# Reshaping a minibinder against the dehydrogenase YdfG

An arginine stands out at one edge of this site on the NADP-dependent 3-hydroxy acid dehydrogenase YdfG. In the starting model it combined hydrogen bonding, a salt bridge and side-chain packing with a 72-residue helical minibinder. All the structures and binding effects described here were computed; none was measured.

Target sequence: MNLTNNTILITGGAAGIGFALARALALRGNRVIICGRNQTALDSAQAQVPELVTRVCDLNDSASRRALVGWLHAAHPDLNVLVNNAGVQYRRQLAEPDALDGLELEVATNFTAPVLLTGALLPALQRHPSVIINVSSGLAFAPMADVPVYCATKAALHSYTLSLRHQLRHTSVRVVEMAPPIVDTGLGGGARSSGTASAPMMSADDFVADALAQLATGQDEVLVGLSAGSRKMGEALFARMNRA

Starting binder: SMNFGNMTPAQFWQYIQSLAGDGDADDDLLEYLRQLVEQYIRYAENVSDREARELRRRMNRMIRRHRRRRRQ

In silico complex, binder last:
Amino acid sequence: MNLTNNTILITGGAAGIGFALARALALRGNRVIICGRNQTALDSAQAQVPELVTRVCDLNDSASRRALVGWLHAAHPDLNVLVNNAGVQYRRQLAEPDALDGLELEVATNFTAPVLLTGALLPALQRHPSVIINVSSGLAFAPMADVPVYCATKAALHSYTLSLRHQLRHTSVRVVEMAPPIVDTGLGGGARSSGTASAPMMSADDFVADALAQLATGQDEVLVGLSAGSRKMGEALFARMNRA
Amino acid sequence: SMNFGNMTPAQFWQYIQSLAGDGDADDDLLEYLRQLVEQYIRYAENVSDREARELRRRMNRMIRRHRRRRRQ
């Protein structure tokens, strides 16, 4: 992928690895548009990187999503990169009474919204050379039992991404899966409300440097750090990580 | 459950041993564990050079042990 002179939409771009990607791509001479639900977080991101274009959007609300798409068509018709990065993660003990709190939000944010947004933007993206980047996780390949619905949503996104790439293979649209490392969630507790790369073991800057280097080489799967091993081993790694 | 940044080198090594099992790790798992040791050394707070060298030495011995047992 060419890493300069693009118009890029990053969902969940106000925090975590989404913001780290946004900042690094903006510094490389791209027009970077970030969206998210939280106006304060978007304003804070823009204060740090003034050239960011921001747009409030709840991707789980059909009217809000349609407004974003309409605005993109009018204001940014040269959009040629879509980064589906927004996500939330809930730690769950499935035997507990409130185990499924936030289930519909987690599924909608991590899977349904990327599919719907991609479908809405695909006619415009097909008009010129473009890239769709779906941010999955090493947990798509080797799940952690403590975050069972999150892992399922990332596995679903991985599967969808394979089919999308195949169906678009004769078009001007390239499809890339970006899988942050399994340990990037290295926190043992609490729900996560964004697609933030919050693994204390790998910095957001180190993640972005490796991810962009792989993107520049034209790989279809950008497997950062331990995600390469997770992709290769799959369920065999799951058995090891959950033996105890 | 897995915040490696808060583990001491001894706790982290016990975790690595639990993932490796009793000599049945294949080469793919052993390489994954080696990368996990290097990630811990790079990102964990307060790992000394001496501790890093010891973790690497233990990992190398584990790799050799598992490879020998699989070939027998």

That arginine, Arg240, belongs to a helical target surface that includes Leu226, Lys232 and Met233. Alongside runs a target loop, Gly195 to Ser203, followed by Asp206. The binder laid its second helix across the site, while the end of its first helix met Arg240. Each mutant was made from the current lead, the best design up to that point.

## Mutant 1: p.Phe4Val

If tested, p.Phe4Val would be expected to come out ahead of the starting design. Phe4, in the binder's N-terminal loop, had only grazed target Met201, whereas valine settled against Ser198, Ala199 and Pro200. Binder Leu36 also picked up Ala199. The compact side chain probably let the two loops lie closer together. This became the current lead.

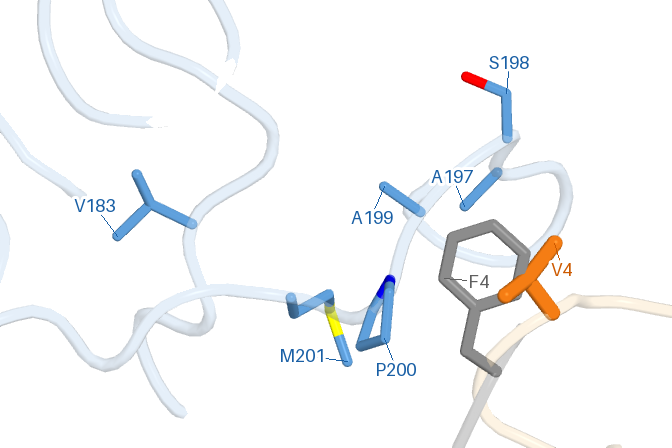
The p.Phe4Val swap, with the old side chain in gray, the new one in orange and target residues, including Ser198, Ala199 and Pro200, in blue. Throughout, dashed lines are the polar contacts of just the one model drawn; the discussion ignores those that don't recur across predictions.

## Mutant 2: p.Val4Ala, p.Tyr15Phe, p.Leu29Phe and p.Tyr43Pro

In silico, these swaps together lowered affinity. Ala4 barely reached the target loop, Phe15 gave up the tyrosine's faint contacts, and Phe29 added target Leu237. Pro43 lost the tyrosine's packing along target Met201 to Ser203 and its hydrogen bond to Asp206. The binder shifted, breaking the backbone hydrogen bonds from its Leu19 and Ala20 to Arg240. Proline within a helix is an obvious suspect, but the blame could not be apportioned. The lead was unchanged.

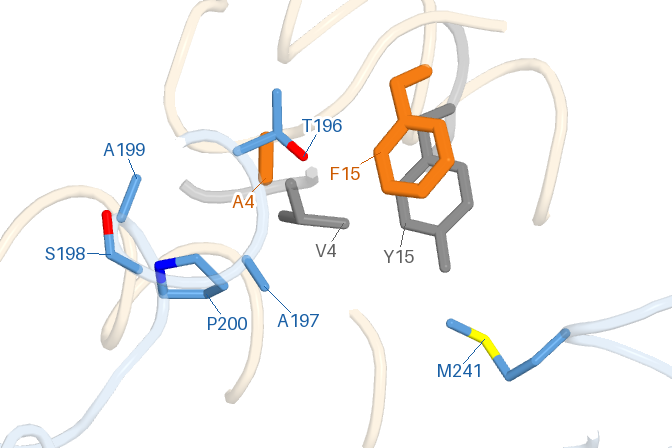
The p.Val4Ala and p.Tyr15Phe swaps, with target Thr196 to Pro200 and Met241.

## Mutant 3: p.Leu29Tyr

The p.Leu29Tyr variant was predicted to bind less tightly than the current lead. Leu29, in the second helix, had rested against target Met233 and Arg240. Tyrosine kept both and added Leu237, but binder Leu19 and Ala20 lost their backbone bonds to Arg240, and Leu36 left target Leu226. The ring may have been too bulky to fit without disturbing the arginine's other partners. Leucine stayed.

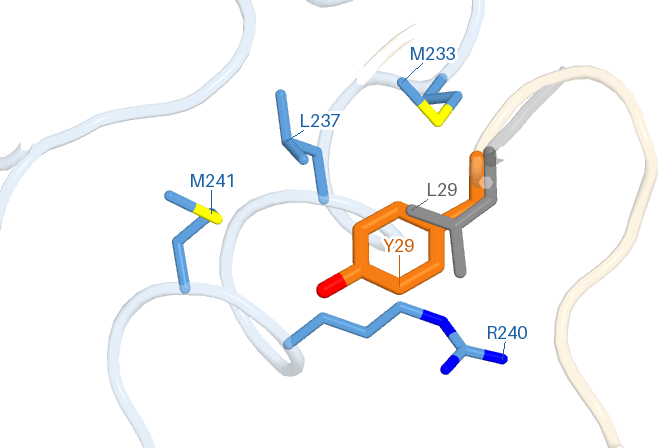
The p.Leu29Tyr swap among target Met233, Leu237, Arg240 and Met241.

## Mutant 4: p.Leu19Ile, p.Glu31Arg, p.Arg42Lys and p.Met62Leu

The verdict on this combination: predicted binding was about the same. Ile19 preserved the backbone bond to target Arg240 and the contact with Met241, and now leaned on Arg240 too. Lys42 kept the salt bridge to target Asp206, and position 62 remained off the interface. Arg31, replacing an unengaged glutamate, put positive charge near target Lys232, while binder Gln35 gained contacts with Gly225 and Leu226. Gains and costs may have cancelled, and the set was not kept.

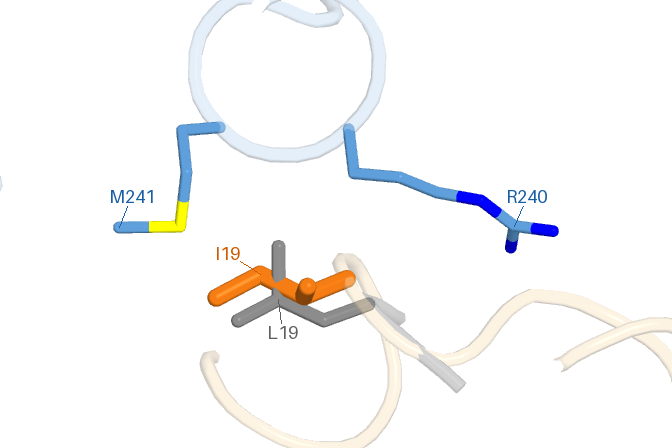
The p.Leu19Ile swap beside target Arg240 and Met241.

## Mutant 5: p.Arg42Lys

Tested alone, p.Arg42Lys would be expected to finish level with the current lead. Either residue reached from the second helix to form a salt bridge with target Asp206, suggesting that the two cations were interchangeable here. The lead retained arginine.

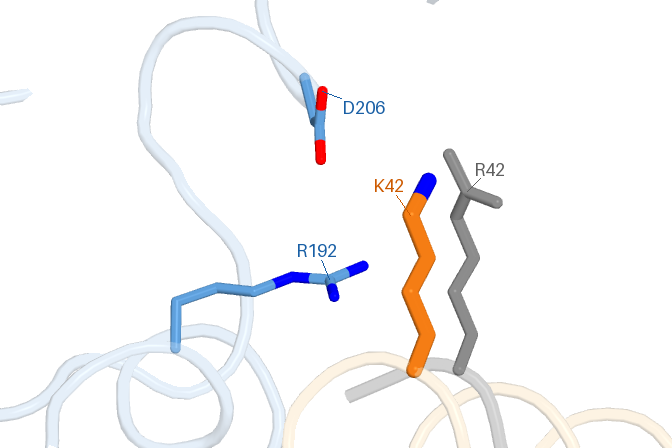
The p.Arg42Lys swap with target Arg192 and Asp206.

## Mutant 6: p.Leu36Met

Computed affinity was essentially unaltered by p.Leu36Met. Leucine, midway along the second helix, had spanned target Ala199 and Leu226; methionine held only Leu226. A flexible hydrophobic chain of similar size was apparently an adequate substitute, but it was not adopted.

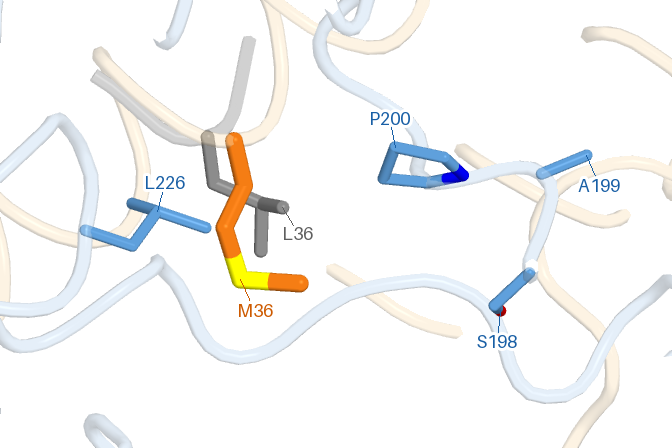
The p.Leu36Met swap with target Ala199, Pro200 and Leu226.

## Mutant 7: p.Thr8Pro

The p.Thr8Pro variant was predicted to bind about as well as the current lead. Neither residue made lasting contact with the target from this spot in the binder's N-terminal loop, which seemed to tolerate proline without profiting from it. Threonine stayed.

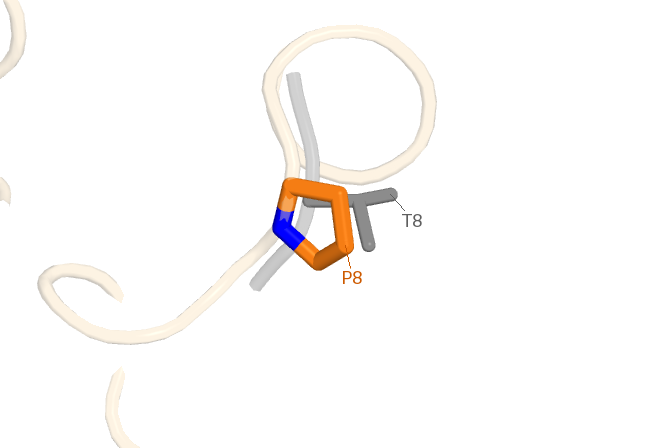
The p.Thr8Pro swap, with no target residue near enough to draw.

## Mutant 8: p.Gln39Thr

As for p.Gln39Thr, the prediction was better binding. Gln39, in the second helix, had touched target Leu226 and hydrogen-bonded to the backbone of Pro200. Threonine gave up that bond and nestled against both residues. A short, branched side chain may suit this nonpolar patch better than a long amide that must be immobilized and partly dehydrated to make its bond. Thr39 joined Val4 in the current lead.

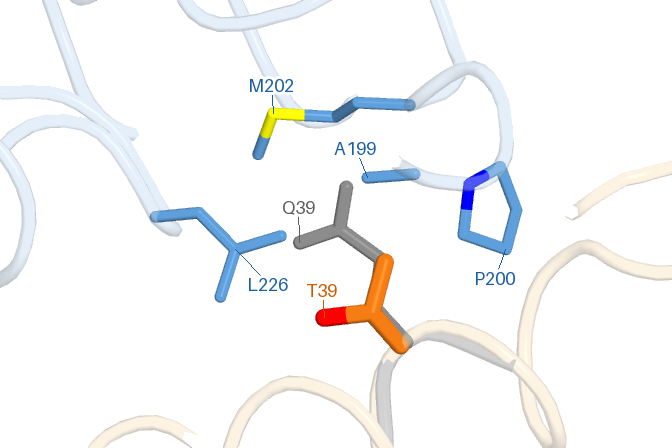
The p.Gln39Thr swap with target Pro200, Met202 and Leu226.

## Mutant 9: p.Asn6Asp

If tested, p.Asn6Asp would be expected to fall behind the current lead. Neither side chain at this binder loop position held onto the target, so the contacts did not explain the result. Asparagine was retained.

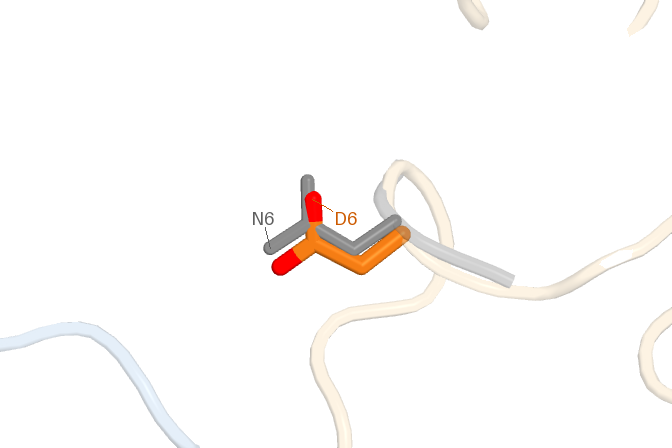
The p.Asn6Asp swap, with no target residue within drawing range.

## Mutant 10: p.Tyr43Asp

In silico, p.Tyr43Asp lowered affinity sharply. From the second helix, tyrosine had lain across target Met201, Met202, Ser203 and Asp206, hydrogen-bonding to the last. Aspartate kept only Met201 and sat near the like charge of target Asp184. Binder Tyr32 and Thr39 also lost their packing against Met241 and Leu226, respectively. Lost surface and repulsion probably compounded each other, and the swap was discarded.

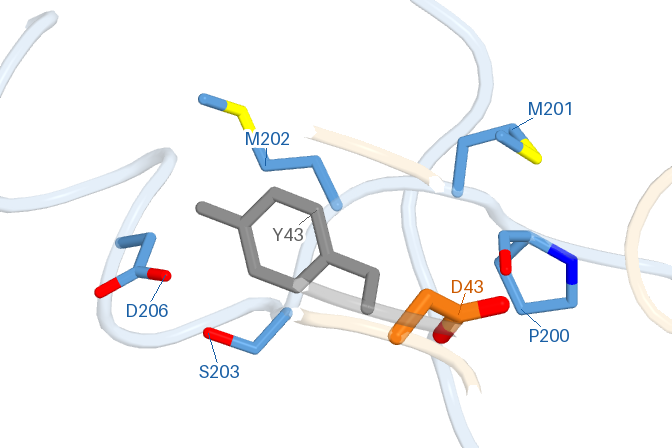
The p.Tyr43Asp swap with target Met201, Met202, Ser203 and Asp206.

## Mutant 11: p.Leu36Met

With Thr39 now present, the p.Leu36Met variant was predicted to bind about as tightly as the current lead. Methionine kept target Ala199 and Leu226 and added Pro200 and Met241. Binder Tyr15 gained a hydrogen bond to the Ser198 backbone, but Thr39 lost Leu226. The broader contact brought no clear advantage, so Leu36 remained.

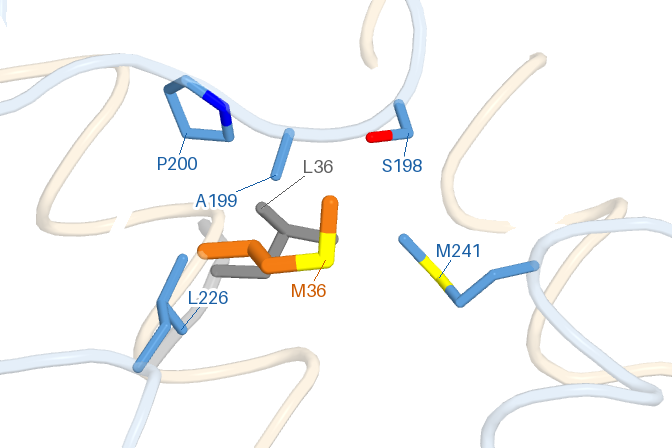
The p.Leu36Met swap with target Ala199, Pro200, Leu226 and Met241.

## Mutant 12: p.Met2Thr, p.Ala20Trp, p.Gly21Ala and p.Gln35Leu

The upshot for this variant: predicted binding was far worse. Thr2 and Ala21 lost the glancing contacts of their predecessors. Trp20 forfeited the backbone bond to target Arg240, and Leu35 only skimmed the surface where glutamine had bonded to the Gly225 backbone and rested on Leu226. Binder Val4 also lost its main-chain pairing with Ala197, and Asp28 its salt bridge to Lys232. Damage this widespread could not be pinned on one swap, and none was kept.

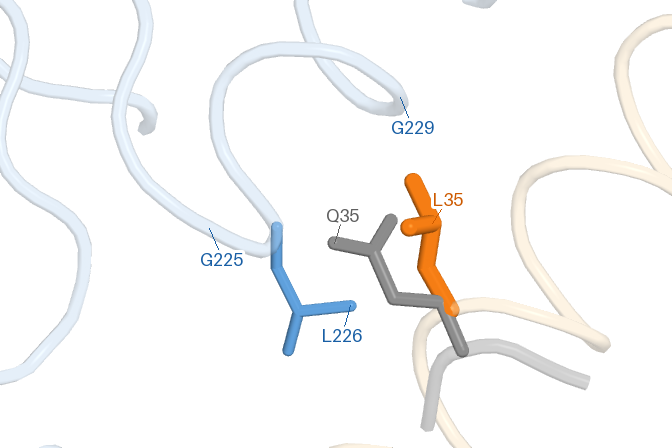
The p.Gln35Leu swap with target Gly225, Leu226 and Gly229.

## Mutant 13: p.Val4Ile

In a test, p.Val4Ile would be expected to trail the current lead. Isoleucine still lay against target Ser198, Ala199 and Pro200, but the main-chain hydrogen bond to Ala197 disappeared, as did binder Thr39's contact with Leu226. Since phenylalanine had also been inferior to valine, there seemed to be little room for extra bulk between the loops. Valine stayed.

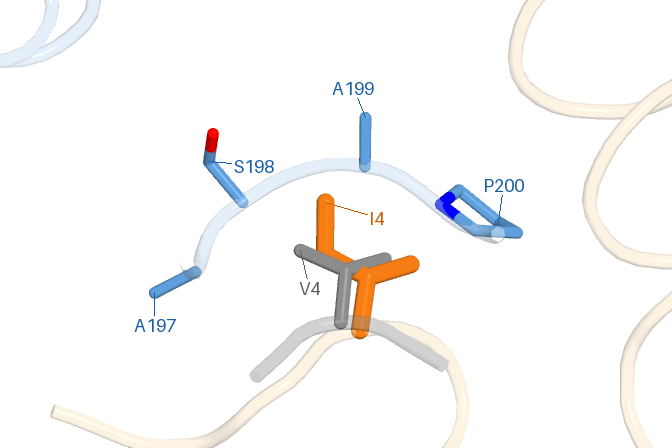
The p.Val4Ile swap alongside target Ala197 to Pro200.

## Mutant 14: p.Met2Asp

Modelled affinity fell with p.Met2Asp. Methionine had brushed target Thr196 and Ala197, and aspartate merely brushed Ser198. The clearer losses lay elsewhere: binder Val4's backbone bond to Ala197 and Tyr32's contact with Met241. A carboxylate here may have unsettled the way the N-terminal loop lay on the target. The lead kept Met2.

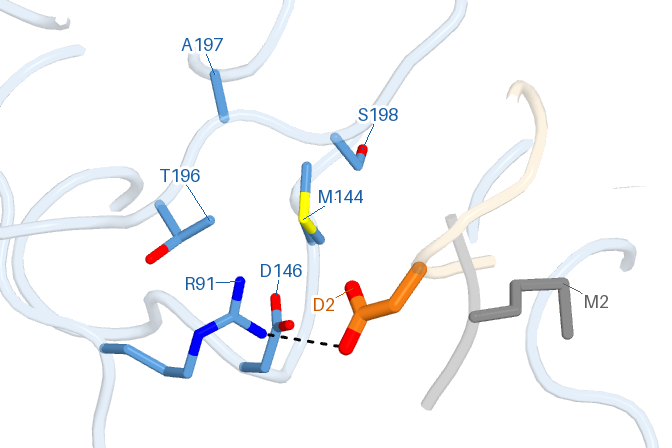
The p.Met2Asp swap with target residues including Asp146, Thr196, Ala197 and Ser198.

## Mutant 15: p.Met2Ile, p.Asn3Pro, p.Leu36Met and p.Thr39Glu

This variant was predicted to bind about as well as the current lead. Ile2 had no stable contact, and Pro3 traded a hydrogen bond to the target's Gly195 backbone for packing against Thr196. Met36 exchanged target Ala199 for Pro200, while Glu39 retained Pro200 and Leu226, presumably through its methylenes. Binder Tyr15 gained its bond to Ser198, but Tyr40 lost Pro200. Individual effects could have masked one another, and the lead stood.

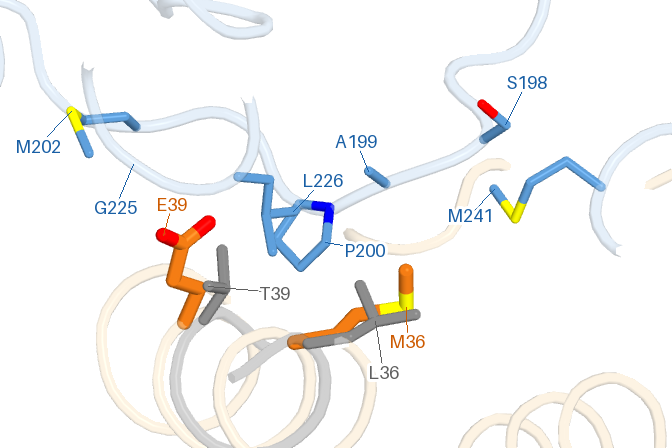
The p.Leu36Met and p.Thr39Glu swaps with target Ala199, Pro200, Met202 and Leu226.

## Mutant 16: p.Leu29Gln

For p.Leu29Gln, the computed answer was weaker binding. Glutamine kept target Met233 and replaced leucine's packing against Arg240 with a hydrogen bond. Binder Tyr15 gained the Ser198 bond, while Leu36 lost Leu226. The new bonds perhaps failed to repay the cost of placing an amide in a greasy spot. Taken with the aromatic swaps, this suggested a preference for a medium-sized aliphatic residue, and Leu29 remained.

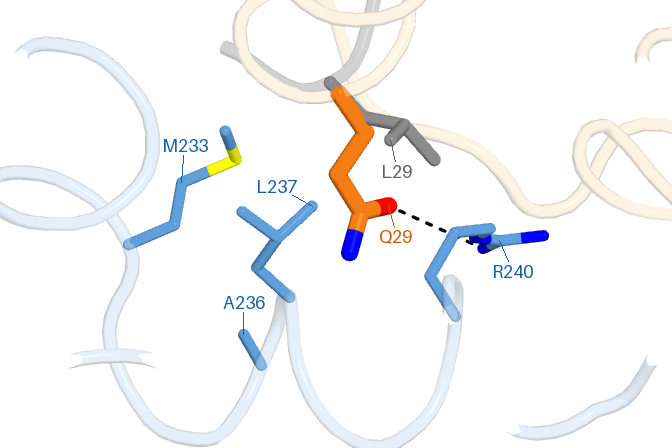
The p.Leu29Gln swap with target Met233, Leu237 and Arg240.

## Mutant 17: p.Gly5Asn, p.Asp22Pro, p.Leu36Met and p.Arg42Lys

If tested, this combination would be expected to come out ahead of the current lead. Where Gly5 had hardly reached target Pro200, asparagine lay against Pro200 and Met201 and hydrogen-bonded to the Met201 backbone. Pro22, like the aspartate before it, stayed off the target, though it may have stiffened the loop between the first two helices. Met36 added target Pro200, and Lys42 kept Asp206. Binder Tyr15 bonded to Ser198, while Thr39 lost Leu226.

Because Met36 and Lys42 had each been neutral alone, Asn5 was a plausible source of the gain, but neither it nor Pro22 was tried separately. All four swaps were carried forward.

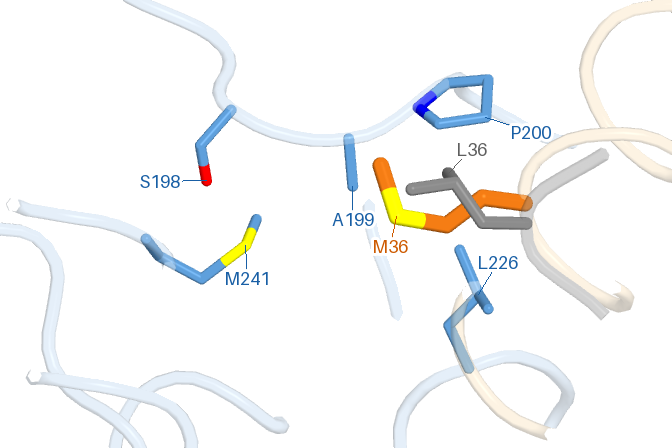
The p.Leu36Met swap with target Ser198, Ala199, Pro200, Leu226 and Met241.

## The final design

Mutant 17 was the best overall and was predicted to bind far better than the start. It carried p.Phe4Val, p.Gly5Asn, p.Asp22Pro, p.Leu36Met, p.Gln39Thr and p.Arg42Lys, and its interface was modelled with confidence.

Final binder: SMNVNNMTPAQFWQYIQSLAGPGDADDDLLEYLRQMVETYIKYAENVSDREARELRRRMNRMIRRHRRRRRQ

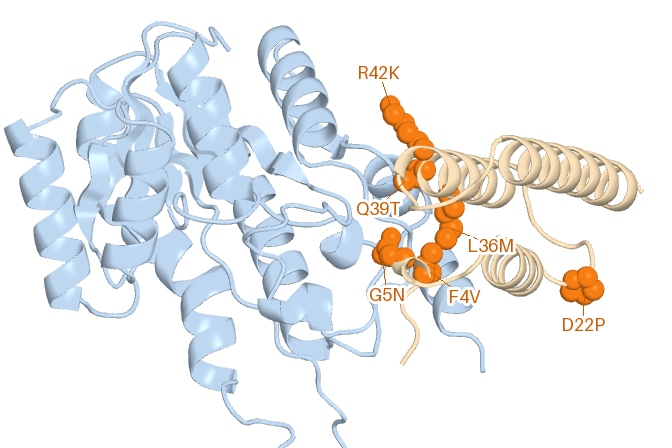
The final complex, with the target in pale blue, the binder in pale orange and side chains that differ from the start as orange spheres.

## What YdfG wants from a binder

The predictions favored a binder N terminus lying closely along target Gly195 to Met201, paired backbone to backbone with Ala197. Valine suited position 4 better than the larger isoleucine or phenylalanine, and the best design added a hydrogen-bonding asparagine at 5. Aspartate at 2 or 6 was disfavored despite little or no direct contact.

Along the second helix, the models favored leucine at 29 beside target Arg240, a compact threonine at 39 against Pro200, and tyrosine at 43 to cover Met201 to Ser203 and bond to Asp206. Position 36 accepted leucine or methionine, and position 42 arginine or lysine. Binder Tyr32 on the hydrophobic helical surface, and Asp24 and Asp28 opposite target Arg240 and Lys232, also formed part of the interface, although they were never varied.

The predictions argued against tyrosine or glutamine at 29 and, most strongly among single swaps, aspartate at 43. They also favored preserving the backbone bonds from binder Leu19 and Ala20 to target Arg240: every mutant that broke either was predicted to bind less well.